# Substitutions in a minibinder against a DUF2750 domain-containing protein

The target is a DUF2750 domain-containing protein from *Capnocytophaga*.

Target sequence: MLKKFIETVVKNKEVFYLEVDESFAMCGSQAFYIEETKEAIPVALFWEDEDKAVACKADEWAKGIVKSATLEEFIEICFGMQVETMAVGIGFNADLSGGEELVPVDLIKALIKEIDRTKTAVTFSDSFESLAQVKQLLNQIELDITDEKAL

Starting binder sequence: MKRRVKFPGGATVVRVEDVPDDPEERERIKEEVRRSAEEQGFRAKPLDFLLEALRAFLRRQQN

In silico complex, binder last:
């Protein structure tokens, strides 16, 4: 699932989402929570395939409008989600079964790795001048991540 | 492995699956998180809001 999402998004340079009431289609995370309060965080949902996003227009999201973002915009959106304490959800089915939730910078890291592997040209037009700047910010944020394997 | 992510806003986020010890405690936490998700109202988060959040964060880093 993650591998297919990453490969498809980097190949097509496009990701899809549902816009519901001028917002991303979102749900509460079932996978991530704030340690201090046990509160769920919001998850914004994205698809690599327009048809998968269309299939999810059901129930409260039936009135949603399928929209797209470029790969470069998606990377910036993911950083924004990191800043706003959100998770990113990918690959959910029409019944909202399946799918995967990730910390946004983990998804960015996977996207950058695939961009480098395939030598995909990227051109940022807003917060970044280059992929090198994206990598620099990613490295800075990753210093705040702690693994407690030894505990 | 328990991975803890300190988000820029100061919250420490953990994955429910990474609670290592007791399956019953894991299920209790999953239920509490599920209830929290149902009780929380989501604020609208359009694309421009998230892009501005990044811009504001980057401006703060320059100081």
């Amino acid at each position: 699932m993650l591998k297919k999402f990453i490969e498809t998004v980097v190949k097509n340079k496009e990701v899809f989402y549902l816009e519901v009431d001028e917002s991303f289609a979102m749900c509460g995370s079932q996978a991530f929570y704030i340690e201090e309060t046990k509160e769920a965080i919001p998850v914004a949902l994205f698809w690599e395939d327009e048809d998968k996003a269309v299939a999810c227009k059901a129930d409260e999201w039936a009135k949603g409008i399928v929209k797209s973002a470029t790969l470069e915009e998606f990377i910036e959106i993911c950083f924004g989600m990191q800043v706003e304490t959100m998770a990113v959800g990918i690959g959910f089915n029409a019944d909202l079964s399946g799918g995967e939730e990730l910390v946004p910078v983990d998804l960015i890291k996977a996207l950058i790795k695939e961009i480098d592997r395939t030598k995909t040209a990227v051109t940022f037009s807003d917060s970044f001048e280059s992929l090198a700047q994206v990598k620099q910010l990613l490295n800075q944020i990753e210093l705040d991540i702690t693994d407690e394997k030894a505990l | 492995m328990k991975r803890r992510v300190k988000f820029p806003g100061g919250a420490t986020v953990v994955r429910v699956e990474d609670v290592p010890d007791d399956p019953e405690e894991r299920e209790r936490i999953k239920e509490e998180v599920r209830r929290s998700a149902e009780e929380q109202g989501f604020r609208a988060k359009p694309l421009d809001f998230l892009l501005e959040a990044l811009r504001a964060f980057l401006r703060r880093q320059q100081n």

All structures and binding effects described here are computed predictions, not measurements.

## p.Lys6Arg/p.Lys45Leu/p.Ala53Lys

These substitutions are predicted to be roughly neutral for affinity, so the starting design remains the current lead. Binder Leu45 gives up lysine's salt bridge to target Glu84 but gains packing and a backbone hydrogen bond with target Phe24, possibly an even exchange. The other two positions keep their contacts.

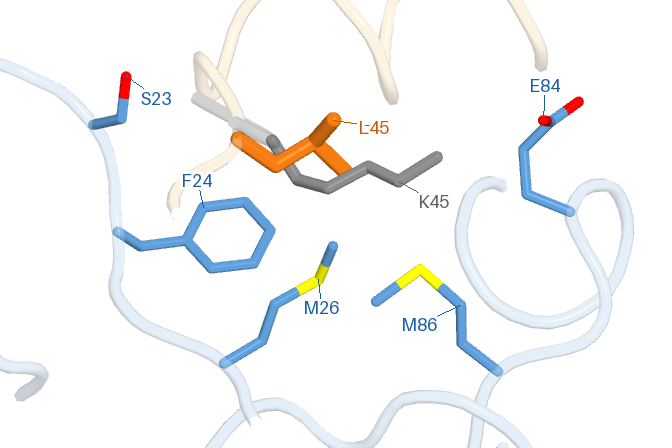
p.Lys45Leu, with the old side chain in gray, the new in orange, and target residues including Phe24 and Glu84 in blue. These views use one predicted model apiece and draw its polar contacts as dashes; the discussion ignores those that don't recur across predictions.

## p.Lys2Arg/p.Val14Leu/p.Lys45Tyr/p.Leu47Pro

Our model suggests that this set enhances recognition of the target, and it becomes the current lead. In the binder's loop, Tyr45 trades the salt bridge to target Glu84 for packing against target Pro42 and a backbone hydrogen bond to Phe24. Binder Pro47 contacts target Tyr17 instead of Ile77 and may stiffen the start of the second helix. Binder Arg2 pairs with target Glu148 instead of Glu35, while Leu14 preserves valine's contacts.

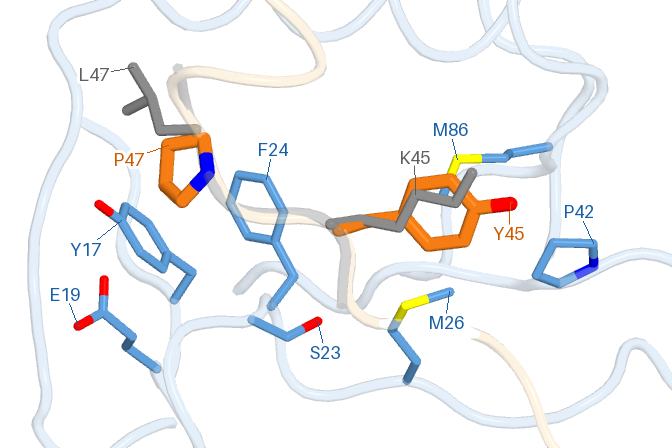
p.Lys45Tyr/p.Leu47Pro beside target Tyr17, Phe24 and Pro42.

## p.Val13Asn/p.Ala37Leu/p.Arg55Ala

Think of this variant as a large predicted downgrade to binding. It cannot be placed reliably on the target, so explanations are tentative. Binder Asn13 brings a polar group where valine met target Phe32 and Ile41, Leu37 may crowd target Gly28, and Ala55 cannot pair with target Asp126.

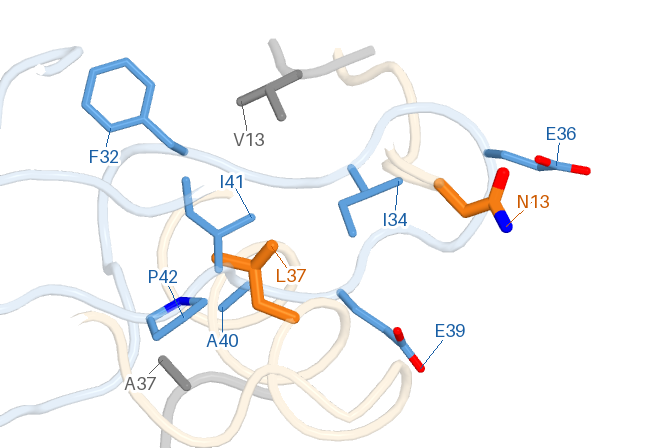
p.Val13Asn/p.Ala37Leu laid onto the earlier design's pose, near target Phe32 and Ile41.

## p.Arg4Ser/p.Phe7Gln/p.Ala37Trp/p.Arg55Tyr

With these substitutions, the binder is expected to be far poorer than the current lead. No dependable complex emerges. Replacing both arginines removes the charges that paired with target Glu35, Glu148 and Asp126, and binder Gln7 lacks the ring that lay against target Gln82 and Thr85. Binder Trp37 may also be too bulky beside target Gly28.

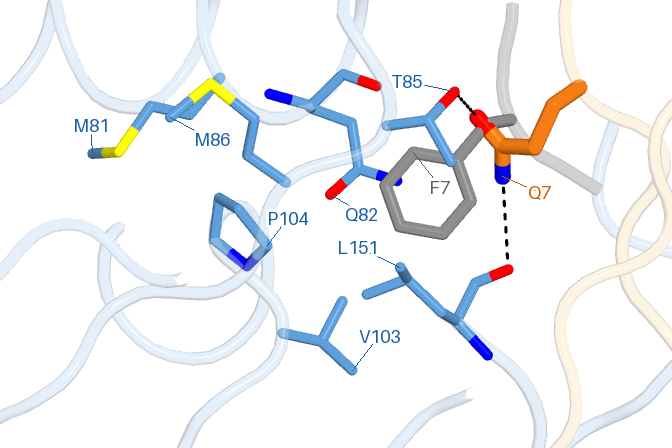
p.Phe7Gln near target Gln82, Thr85 and Pro104.

## p.Leu14Val/p.Tyr45Lys/p.Pro47Leu

These reversions reduce predicted affinity. Binder Lys45 recovers the salt bridge to target Glu84 but loses target Pro42 and the backbone bond to Phe24. Since only binder Arg2 now differs from the start, the earlier gain appears to depend at least partly on the reverted trio.

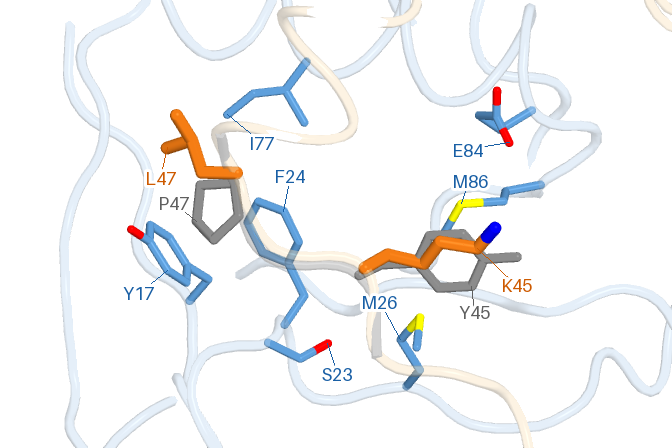
p.Tyr45Lys/p.Pro47Leu beside target Phe24, Ile77 and Glu84.

## p.Leu14Phe/p.Val19Ala/p.Leu54Ile/p.Arg55Ile

Our model suggests that this combination severely hinders recognition, leaving the binding mode uncertain. In the current lead, binder Leu54 fits among target Glu76, Phe79, Ser127 and Phe128, a site that β-branched isoleucine may suit poorly. The neighboring charge that paired with target Asp126 is also removed.

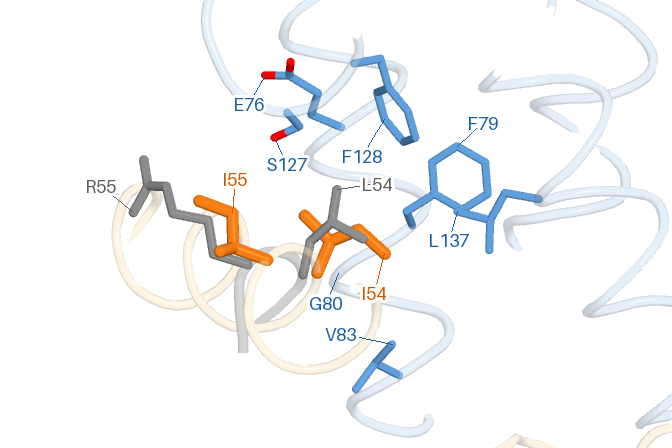
p.Leu54Ile/p.Arg55Ile near target Phe79, Ser127 and Phe128.

## p.Arg3Phe/p.Glu32Thr/p.Arg55Ser

This set is best read as a predicted downgrade to binding. Binder Phe3 forfeits salt bridges to target Asp106 and Asp147, Ser55 forfeits the one to target Asp126, and Thr32 scarcely reaches target Lys38. A poorer charge match with this acidic surface is a plausible cause.

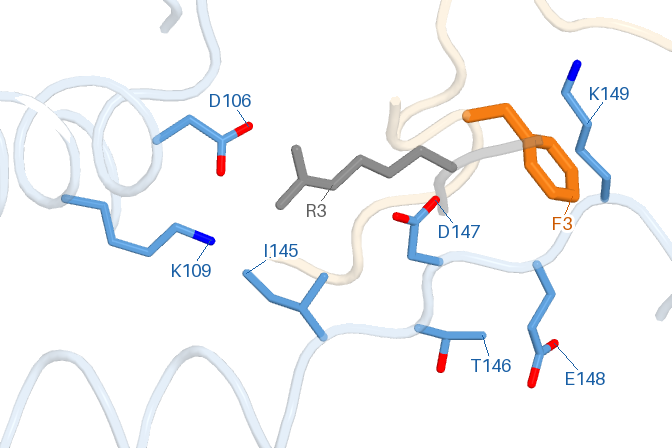
p.Arg3Phe near target Asp106, Ile145 and Asp147.

## p.Val5Ile/p.Ile29Leu/p.Phe42Arg/p.Phe57Tyr

This variant is expected to bind better than the current lead and replaces it. The contacts do not readily explain why. Binder Ile5 still meets target Val103 and Ile145, Leu29 retains target Tyr33, and Tyr57 retains target Val83. Binder Arg42 abandons phenylalanine's packing around target Gly28 and Pro42 without finding a stable partner. Elsewhere, binder Arg2 gains a salt bridge to target Glu35, and Val13 reaches target Ile34.

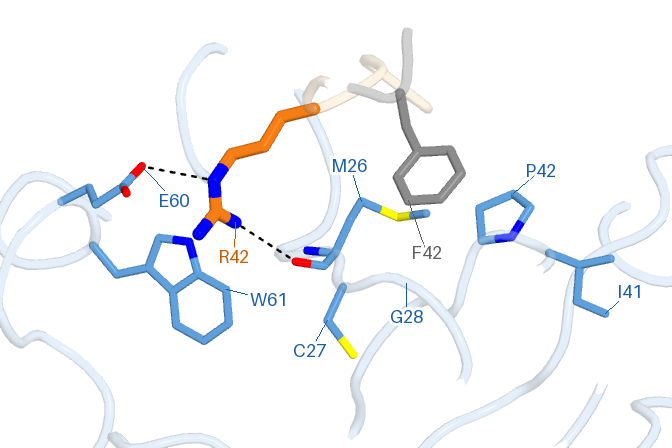
p.Phe42Arg near target Gly28, Pro42 and Glu60.

## p.Arg3Tyr/p.Phe7Ile/p.Leu51Phe/p.Ala53Leu

These substitutions sharply reduce predicted affinity, and the modeled placement is unreliable. Binder Tyr3 cannot reproduce arginine's salt bridge to target Asp106. The larger side chains at binder positions 51 and 53 may also crowd the target helix bearing Glu76, Ile77 and Glu84.

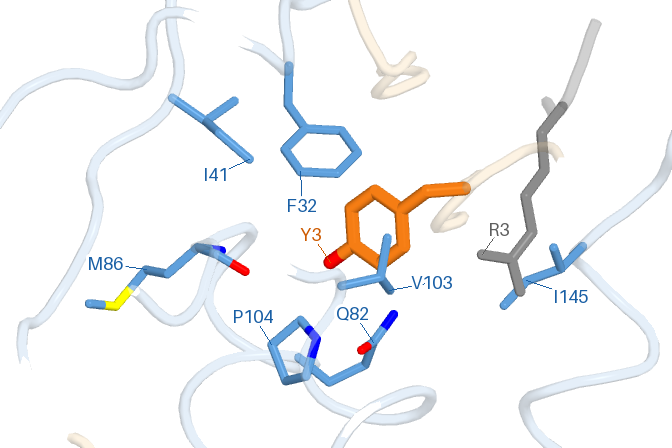
p.Arg3Tyr laid onto the earlier design's pose, with target Val103, Pro104 and Ile145.

## p.Phe7Tyr/p.Tyr45Leu/p.Tyr57Arg

Our model suggests that this trio greatly hinders recognition. Binder positions 7 and 57 keep their partners, but Leu45 loses packing with target Pro42 and the backbone hydrogen bond to Ser23. Leucine looked comparable to lysine here earlier, perhaps because neither reaches target Pro42 as tyrosine does.

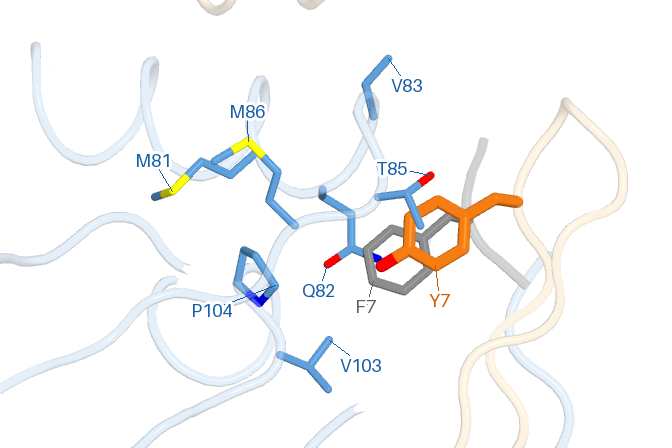
p.Phe7Tyr beside target Gln82 and Thr85.

## p.Met1Trp/p.Arg2Asn/p.Ser36Val/p.Leu54Asn

Think of these changes as a steep predicted downgrade, with no trustworthy bound structure. Binder Asn2 lacks the charge that engaged target Glu35 and Glu148, and Val36 lacks a hydroxyl to bond with the backbone of target Ala40. Binder Asn54 would place a polar amide beside target Phe79 and Phe128. Any of these could contribute.

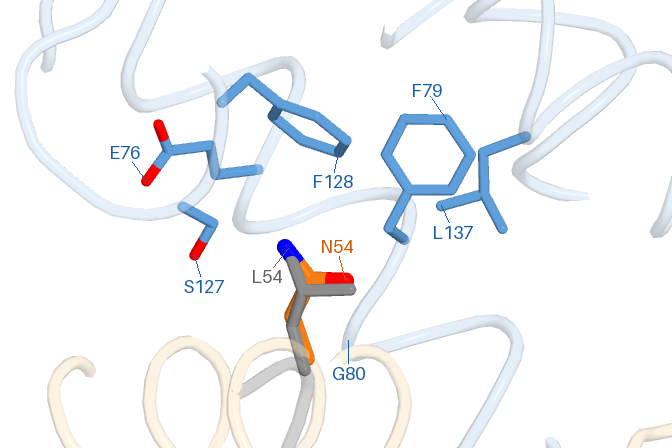
p.Leu54Asn near target Phe79 and Phe128.

## p.Ile5Thr/p.Leu14Ile/p.Ala53Ser

The resulting binder is expected to be much poorer than the current lead. Smaller and more polar than isoleucine, binder Thr5 loses target Val103, which may loosen the first strand. Binder Ile14 keeps the same partners, and a new hydrogen bond from Ser53 to target Glu84 does not rescue the variant.

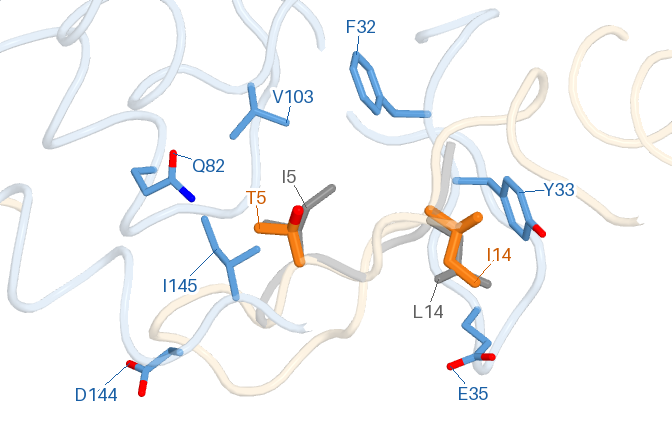
p.Ile5Thr/p.Leu14Ile with target Tyr33, Val103 and Ile145.

## p.Arg2Gln/p.Thr12Ser/p.Tyr45Leu/p.Arg60Gln

These substitutions greatly reduce computed affinity. Binder Gln2 loses salt bridges to target Glu35 and Glu148, along with the backbone bond to the latter, while Leu45 again releases target Ser23 and Pro42. Weakening two separate anchors probably matters more than the modest changes at binder positions 12 and 60.

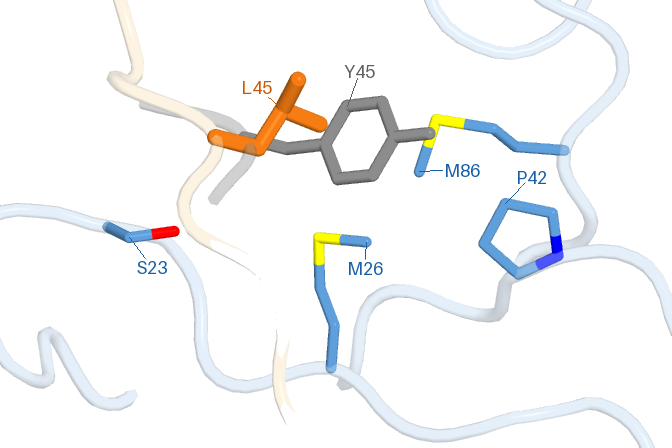
p.Tyr45Leu beside target Ser23, Met26, Pro42 and Met86.

## p.Arg42Lys/p.Pro46Ile/p.Pro47Tyr/p.Leu50Met

Our model suggests that this set strongly hinders recognition. Binder Lys42 gains contacts, including a salt bridge to target Asp59, but Tyr47 loses target Tyr17, Met50 loses target Gly80 and Glu84, and the unchanged Tyr45 leaves target Pro42. Removing consecutive prolines may make the binder's loop costlier to order.

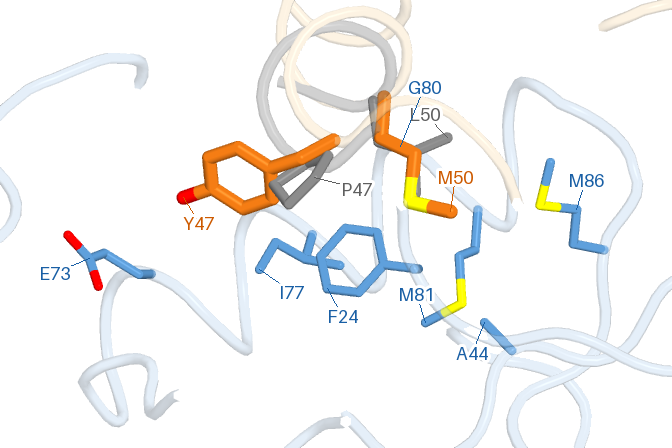
p.Pro47Tyr/p.Leu50Met near target Phe24, Ile77 and Met81.

## p.Leu14Val/p.Leu29Ile/p.Arg42Phe

These reversions amount to a predicted downgrade to binding. Binder Phe42 regains its packing around target Gly28 and Pro42, Ile29 regains target Lys38, and Val14 keeps leucine's partners, so local contacts do not explain the result. The cost may be indirect, as binder Lys6 loses its backbone bond to target Asp144 and Val13 leaves target Ile34.

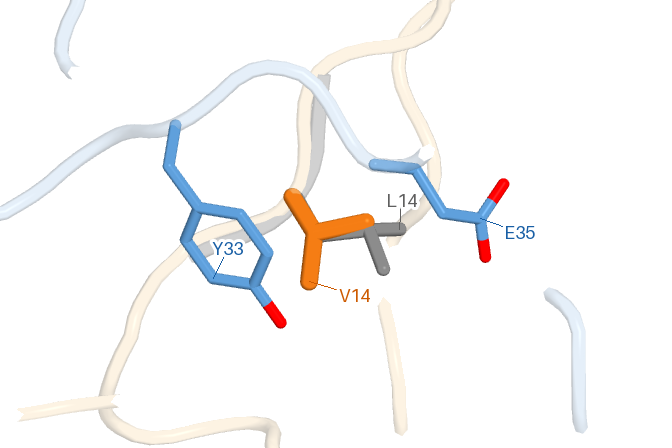
p.Leu14Val beside target Tyr33 and Glu35.

## p.Val19Gly/p.Glu32Ala/p.Gln61Leu

With these substitutions, the design is expected to bind better than the current lead, and all three are carried forward. Binder Leu61 rests against target Gln140, whereas glutamine had no lasting partner, and this may extend the second helix's grip. Binder Gly19 gives up only a marginal contact with target Tyr33, and Ala32 merely grazes target Lys38. Their separate contributions are unresolved.

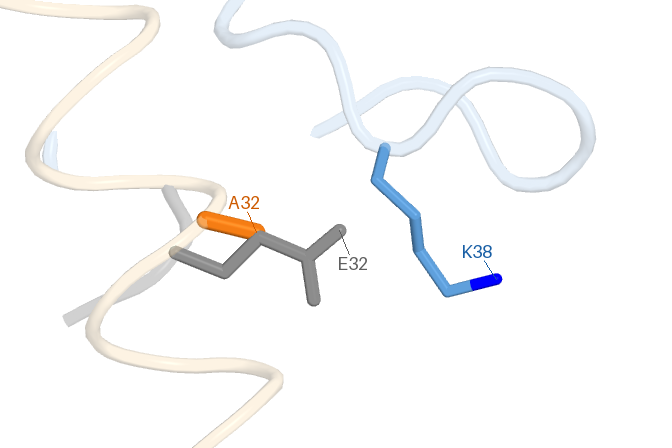
p.Glu32Ala beside target Lys38.

## p.Arg4Lys/p.Leu14Val/p.Pro47Leu/p.Tyr57Met

These substitutions cause a large drop in predicted affinity. Binder Lys4 pairs only with target Glu35, whereas arginine's broader guanidinium group also reached Glu148. Binder Leu47 exchanges target Tyr17 for Ile77, and nearby Tyr45 loses target Ser23 and Pro42, consistent with proline helping to position the loop. Binder Met57 adds contact with target Leu137, to no evident benefit.

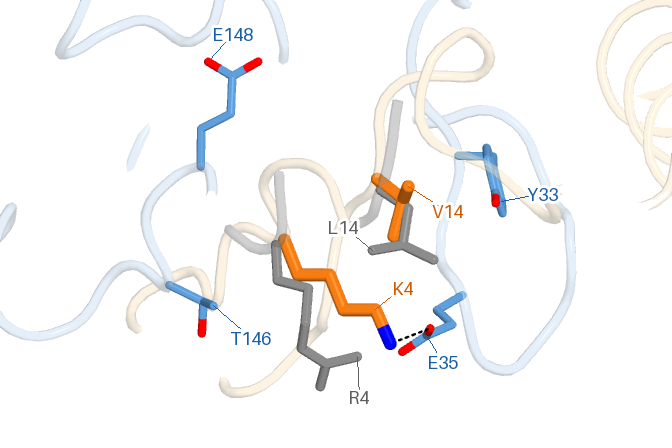
p.Arg4Lys/p.Leu14Val with target Tyr33, Glu35 and Glu148.

## p.Leu14Val/p.Val16Leu/p.Tyr45Phe/p.Pro47Ile

Our model suggests that this combination severely impairs recognition. Binder positions 14 and 16 keep their partners, but Phe45 loses target Ser23 and Pro42, which could reflect either its missing hydroxyl or the replacement of binder Pro47. Farther away, binder Arg2 and Arg4 lose their backbone bonds to target Glu148 and Thr146.

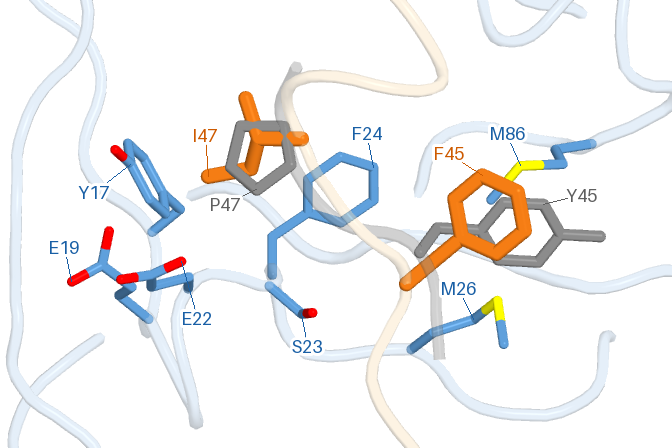
p.Tyr45Phe/p.Pro47Ile near target Tyr17, Ser23 and Phe24.

## What the target asks of a binder

The best design overall carries p.Lys2Arg/p.Val5Ile/p.Val14Leu/p.Val19Gly/p.Ile29Leu/p.Glu32Ala/p.Phe42Arg/p.Lys45Tyr/p.Leu47Pro/p.Phe57Tyr/p.Gln61Leu. It is predicted to bind far better than the start, through a confidently modeled interface.

Final binder sequence: MRRRIKFPGGATVLRVEDGPDDPEERERLKEAVRRSAEEQGRRAYPPDFLLEALRAYLRRLQN

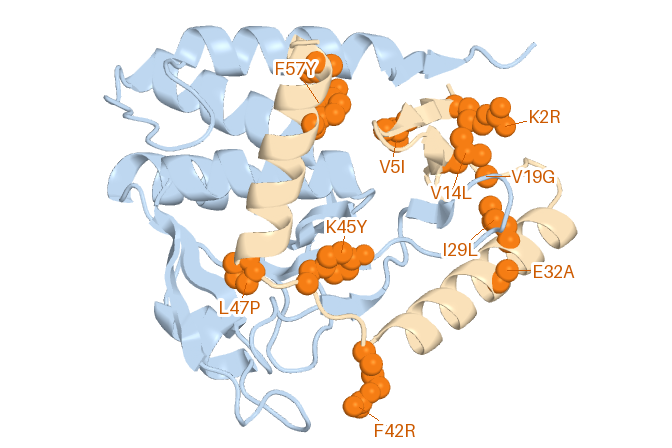
The final complex, with the target in pale blue, the binder in pale orange and side chains that differ from the start as orange spheres.

Because every variant combines substitutions, preferences at single positions are inferences. On the binder's first strand, the predictions favor arginines at positions 2, 3 and 4 facing target Glu35, Asp106 and Glu148, isoleucine at 5 against target Val103 and Ile145, and phenylalanine at 7 against target Gln82 and Thr85. On the second strand, they favor nonpolar Val13 and Leu14 along target residues Phe32 to Glu35, with backbone pairing intact.

In the binder's loop and second helix, the favored arrangement sets Tyr45 against target Met26, Pro42 and Met86, and Pro47 against target Tyr17 and Phe24. Binder Leu50 and Leu54 cover largely nonpolar patches, Arg55 pairs with target Asp126, Tyr57 meets target Val83, and Leu61 reaches target Gln140. Binder Arg42 pairs with target Glu60 in the final model, although its partners vary between designs.

The predictions argue against removing the binder's arginines at 2, 3, 4 and 55, placing polar residues at 5, 13 or 54, enlarging Ala37, or disturbing Tyr45 and Pro47, even in exchange for new contacts elsewhere.